Designing a helical minibinder against TerB

The target is the tellurite resistance protein TerB from a Candidatus Melainabacteria bacterium, possibly one domain of it: MGFFDKLRQSASDAKAALTTKVSQFKNSTFRDAVMGICALVASADGNVSDEEKQAIGSLITSLDALKCFAPADLIAKFNEYCDAISKDKTFGPITVYSIVGKIKGKGEQPDVALQVALAIANADGNFDDKEKARVKEICRTLGVDATTYVS

The starting binder has 63 residues: SDEEEKRELLEEALKQVKKAKGILKNLYSIFTLAKDPKKVKEIEEMMKAIDKVEKRIEKALSQ

Modelled complex:
Amino acid sequence: MGFFDKLRQSASDAKAALTTKVSQFKNSTFRDAVMGICALVASADGNVSDEEKQAIGSLITSLDALKCFAPADLIAKFNEYCDAISKDKTFGPITVYSIVGKIKGKGEQPDVALQVALAIANADGNFDDKEKARVKEICRTLGVDATTYVS
Amino acid sequence: SDEEEKRELLEEALKQVKKAKGILKNLYSIFTLAKDPKKVKEIEEMMKAIDKVEKRIEKALSQ
């Protein structure tokens, strides 16, 4: 098996590994934390437009790693958190950070939630400075090392 | 010219190598999270192999 065939197979295996980890957590607290991280990252530069909500919603419903959760529940939570942030730029994010923080200290859940949420919310490519700052705040809330996710 | 074509091929190969290194870094993180030491070791070996290729390309470009 050639190098790039091994790389492609390893990427496929990684998707399966994430799906397995997410399925082991089967709870609304983990689900809500993932959607909260998505909303916080998506809103790093300002309000999430209706077009961005639709695009991220499509990614949420198509991601195999989240297939153990009902798509309607995922979308409802994502939109709820985006709306909370847009309605109150001071207390909206505080509310969403408190929801994300509920998985702090719960074994592997913080790192798995970050890996899944960033796969969804960073669909546009590299992190800009505002997104990097937001991810660092999320890592602090979760009690995880930010250098794993941003430099 | 033949030297210009060689340089363009080496620069393209270097771009592909750097892309592969980024992918490997992400896979390393995922398999570490999954607690799969066999896969972590396989990824480490792939990282070592691609690093050697990168160094050879960089040396050829520095001539």

The site is largely helical. Binder helix 1 lies against target L7, S10, A11, D13, A14 and L18 and reaches D111, V112 and Q115. Binder helix 2 meets target F3, K6, L7 and D13, and the binder's connecting loop forms a salt bridge with target E108. All structures and binding outcomes here come from computation, not from measurement. Each step mutates the baseline, the best design so far, and is compared with it.

Step 1, A34Y in helix 1, is disfavored by the calculation. The alanine only grazes target A17 and K21, whereas the tyrosine packs against both and against L18. Meanwhile, binder F31 loses contact with target S10, and binder L33 with target V112. The ring seems to gain its contacts at the expense of its neighbors' fit. A34 stays.

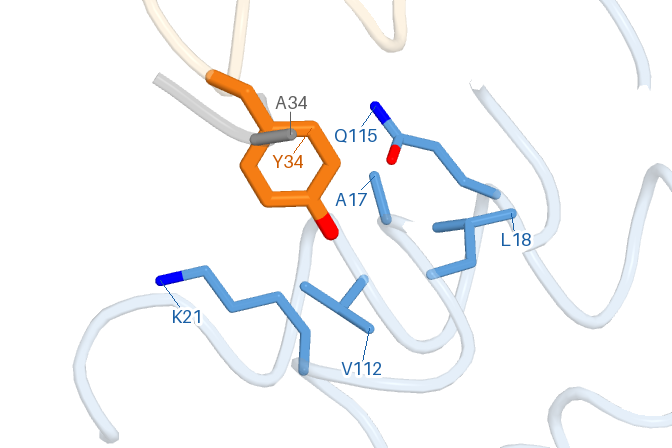
A34Y near target A17, L18 and K21, with the old side chain in gray, the new one in orange and target residues in blue. Only one of the repeated predictions is pictured each time, with dashes for its possible hydrogen bonds; some don't hold up in repeat predictions, and the text doesn't count them.

Step 2, I50Y in helix 2, is predicted to diminish binding sharply. The isoleucine packs against target F3, and with tyrosine the complex cannot be modelled reliably. An aromatic partner for a phenylalanine sounds reasonable, but the longer ring and its hydroxyl may not fit here. I50 is kept.

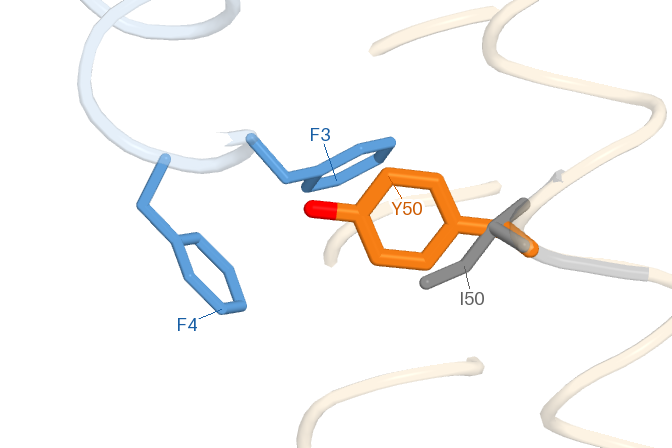
I50Y laid onto the baseline's pose, near target F3 and F4.

In step 3, M46E in helix 2 is predicted to be severely damaging. The methionine lies against target F3, K6 and L7, while the glutamate variant has no dependable placement. Although K6 offers an opposite charge, burying a carboxylate beside F3 and L7 probably costs more than that attraction repays.

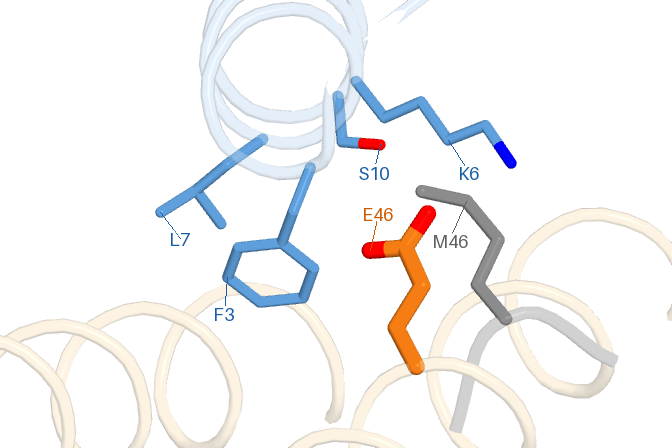
M46E near target F3, K6, L7 and S10.

Step 4, M46Q, is disfavored by the calculation, though less heavily than M46E. Glutamine is neutral and about as long as methionine, yet the binder's position is again uncertain. Together the two variants suggest that this patch wants a nonpolar side chain, with charge adding to the penalty for polarity. The baseline retains M46.

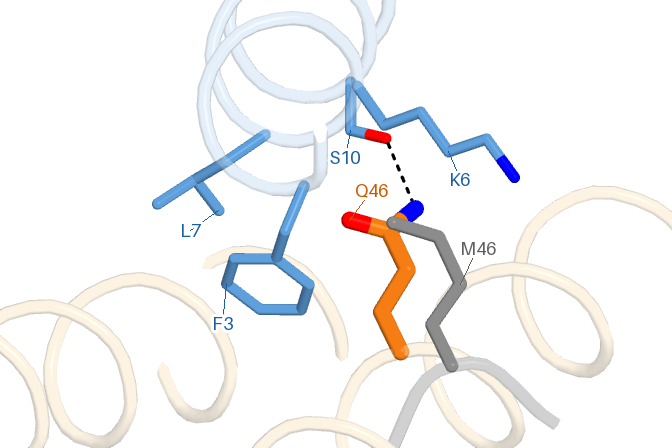
M46Q near target F3, K6, L7 and S10.

Step 5, G22N in helix 1, is predicted to boost binding. The glycine has no consistent contact with the target, and the asparagine just brushes target N126. One turn along, binder N26 gains a hydrogen bond to target Q115. The benefit may therefore be indirect, perhaps because replacing a flexible glycine steadies the helix. G22N enters the baseline.

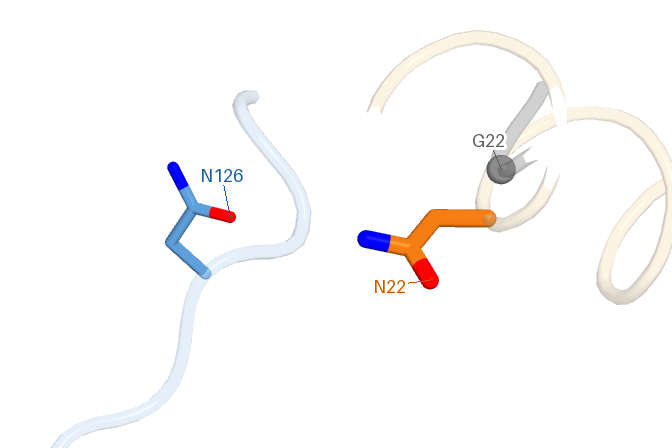
G22N beside target N126.

In step 6, L33D near the end of helix 1 is strongly disfavored by the calculation. The leucine packs against target E108, D111 and V112, and the aspartate variant yields no trustworthy arrangement. Removing a hydrophobic side chain and placing a negative charge by two acidic residues are both likely costs. L33 remains.

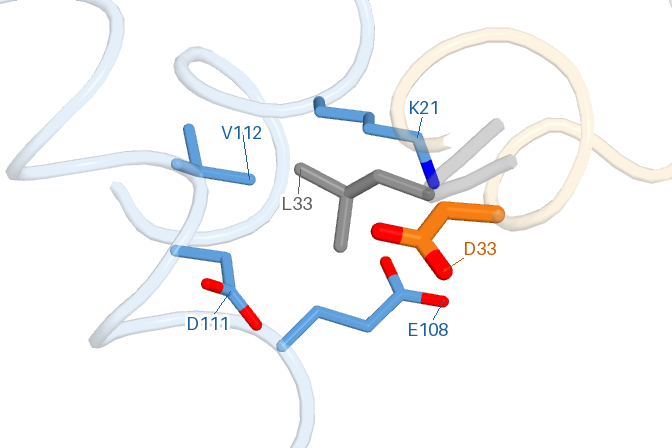
L33D near target K21, E108, D111 and V112.

Step 7, L27F in helix 1, is predicted to be highly damaging. The leucine rests on target S10 and A11, and the phenylalanine extends this to L7 and A14. However, binder I23 loses its packing on target L7, and binder N26 its hydrogen bond to target Q115. Small target residues let helices approach closely, and a bulky ring may wedge them apart. The mutation is dropped.

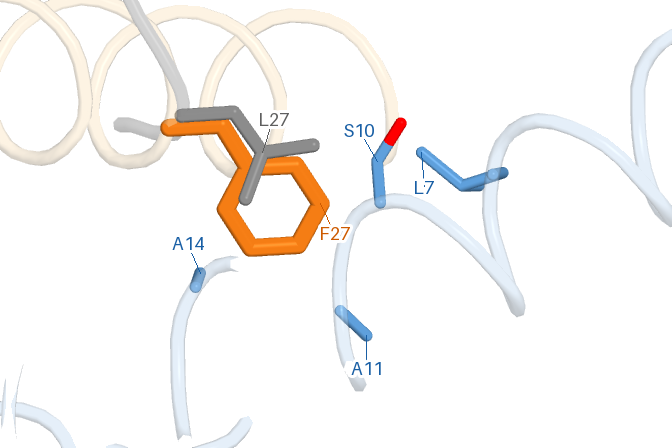
L27F near target L7, S10, A11 and A14.

Step 8, K25P in helix 1, is predicted to be tolerated, with no clear change. The lysine's hydrogen bond to the backbone of target T147 disappears, and the proline makes no lasting contact. The I23 contact with target L7 and the N26 bond to target Q115 also go. The contacts do not explain this neutral result, especially as proline usually disrupts helices. Since the same two contacts vanish with L27F, their loss alone probably does not explain that penalty either. K25 stays.

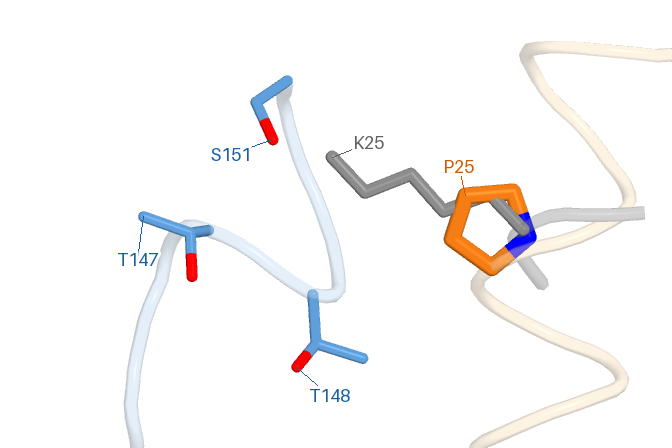
K25P near target T147, T148 and S151.

In step 9, N22D is predicted to leave binding about the same. The asparagine's faint contact with target N126 is lost, and the similarly sized aspartate finds no stable partner. This fits the idea that the gain in step 5 owes more to replacing glycine than to touching N126. The baseline keeps N22.

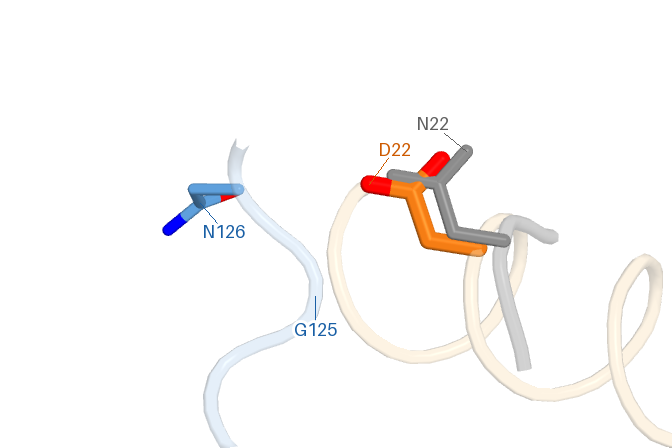
N22D near target G125 and N126.

Step 10, L27Y, is heavily disfavored by the calculation. Where leucine sits on target S10 and A11, tyrosine leaves the binder without a reliable docking position. Both aromatic replacements fare badly, which points to limited room, and the hydroxyl may be an added burden. L27 is retained.

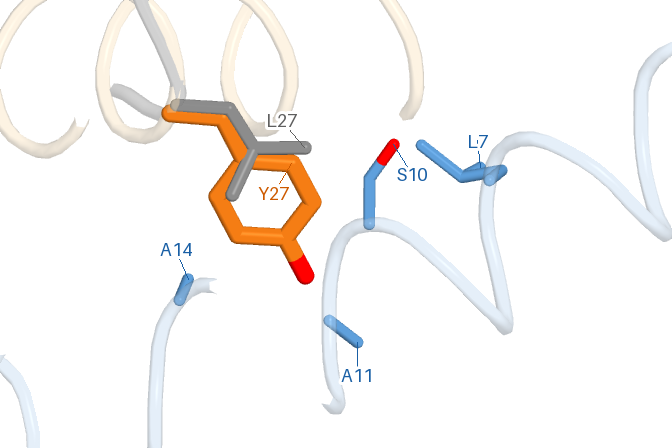
L27Y near target L7, S10, A11 and A14.

Step 11, I43L in helix 2, is predicted to diminish binding greatly. Both residues make only glancing contact with target S10, so the interface offers no explanation. Moving the side chain's branch point might disturb packing between the binder's own helices, but that is conjecture. I43 stays.

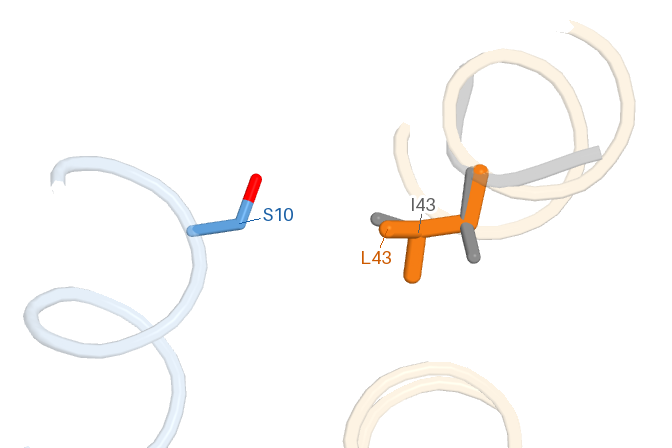
I43L beside target S10.

In step 12, N26L in helix 1 is predicted to be highly advantageous. The asparagine hydrogen-bonds to target Q115, whereas the leucine packs against Q115, L118 and A119. Binder N22 now packs on target F127 and hydrogen-bonds to target K132, and binder I23 reaches target N122. Further along, binder L33 loses contact with target D111 and V112. Covering a largely nonpolar patch, and seating this part of the helix more closely, apparently outweighs those losses and the lost hydrogen bond to Q115. N26L joins G22N in the baseline.

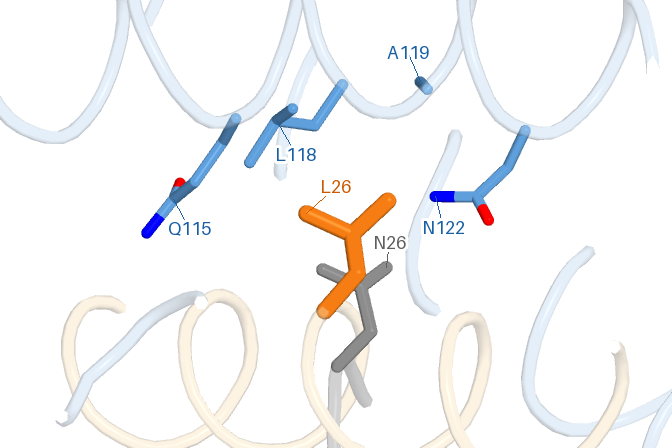
N26L near target Q115, L118, A119 and N122.

Step 13, L27V, is predicted to be tolerated, neither helping nor hurting appreciably. The valine preserves leucine's contacts with target S10 and A11 and adds A14. A smaller aliphatic residue thus appears to fit where the aromatic rings, tested on the earlier baseline, do not. With no clear gain, L27 remains.

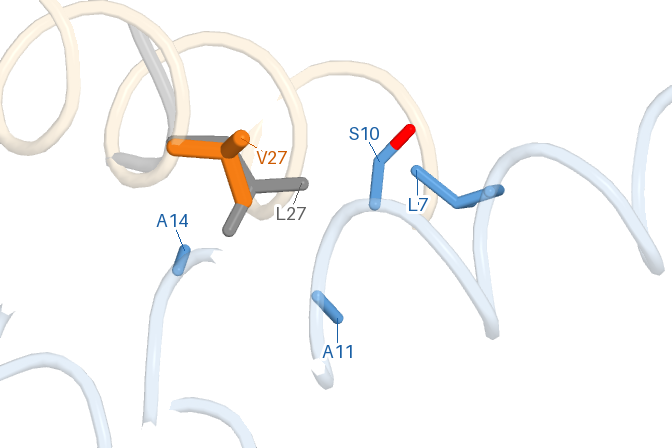
L27V near target L7, S10, A11 and A14.

In step 14, L33A is predicted to diminish binding. In this baseline the leucine packs only against target E108, and the alanine merely skims target K21, E108 and Q115. Since alanine adds no charge, the result suggests that leucine's nonpolar bulk is useful in itself, even beside an acidic residue. L33 is kept.

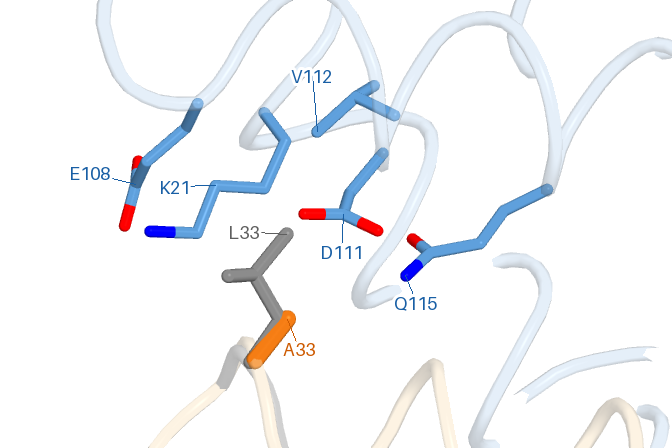
L33A near target K21, E108, D111, V112 and Q115.

Step 15, V40T in helix 2, is neither favored nor disfavored by the calculation. The two side chains have similar shapes, and neither holds a contact with the target. Exchanging a methyl group for a hydroxyl seems to matter little away from the interface. V40 stays.

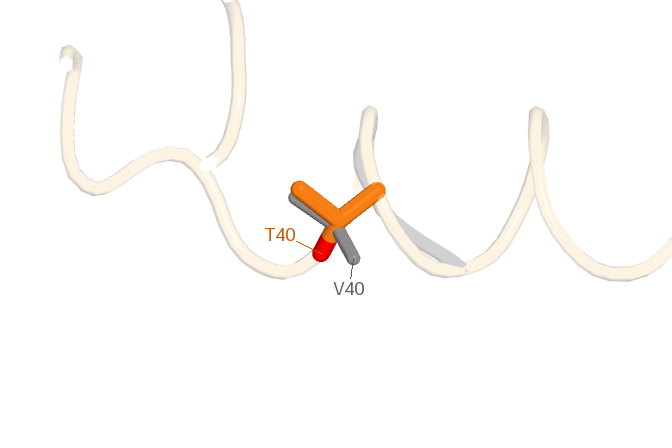
V40T, with no target residue close enough to be drawn.

Step 16, K19R in helix 1, is predicted to make little difference to binding. The lysine lightly touches target G125, and the arginine makes no persistent contact. The positive charge is preserved, and the lost contact is probably too marginal to matter. K19 is retained.

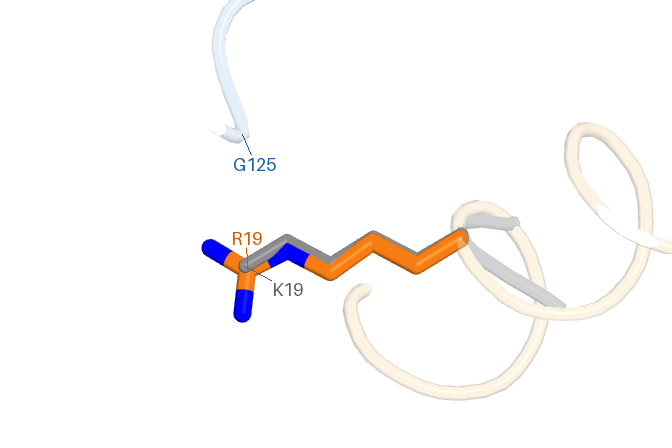
K19R near target G125.

The best design overall is G22N+N26L, which has a confidently modelled interface and is predicted to bind far better than the start: SDEEEKRELLEEALKQVKKAKNILKLLYSIFTLAKDPKKVKEIEEMMKAIDKVEKRIEKALSQ

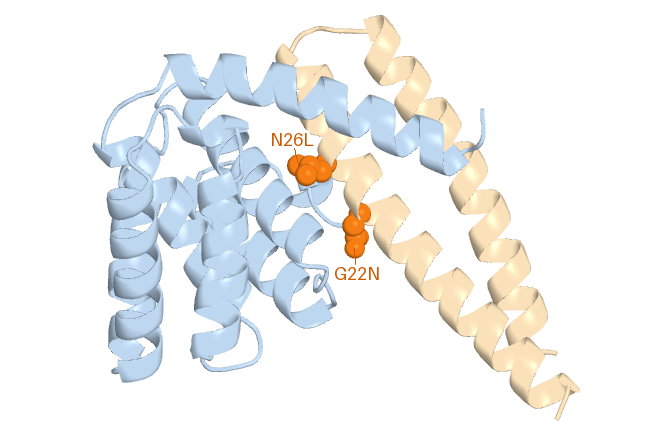
The whole final complex, with the target in pale blue, the binder in pale orange and the side chains changed by G22N+N26L as orange spheres.

Against this target, the predictions favor a mostly aliphatic binding face with closely matched side-chain sizes. On helix 1, they favor leucine at position 26 to cover target Q115, L118 and A119, leucine or valine at 27 over target S10 and A11, and leucine at 33 against target E108. Position 22 does better with asparagine than glycine. In the final model it hydrogen-bonds to target K132 and the backbone of F127, although aspartate does about as well before N26L is introduced. On helix 2, M46 and I50 cover the patch around target F3, and I43 is worth preserving despite its minimal contact.

Binder I23, L24, I30 and F31 add packing, S29 makes a backbone hydrogen bond to target Q115, and K39 forms a salt bridge with target D13, but none of these is tested by mutation. Positions 19, 25 and 40 accept the one replacement tried at each. The predictions argue against aromatic rings at 27, 34 and 50, polar or charged residues at 46, aspartate or alanine at 33, and leucine at 43. They favor added contact where the side chain suits the surface, as with L26, and not where it appears to displace its neighbors.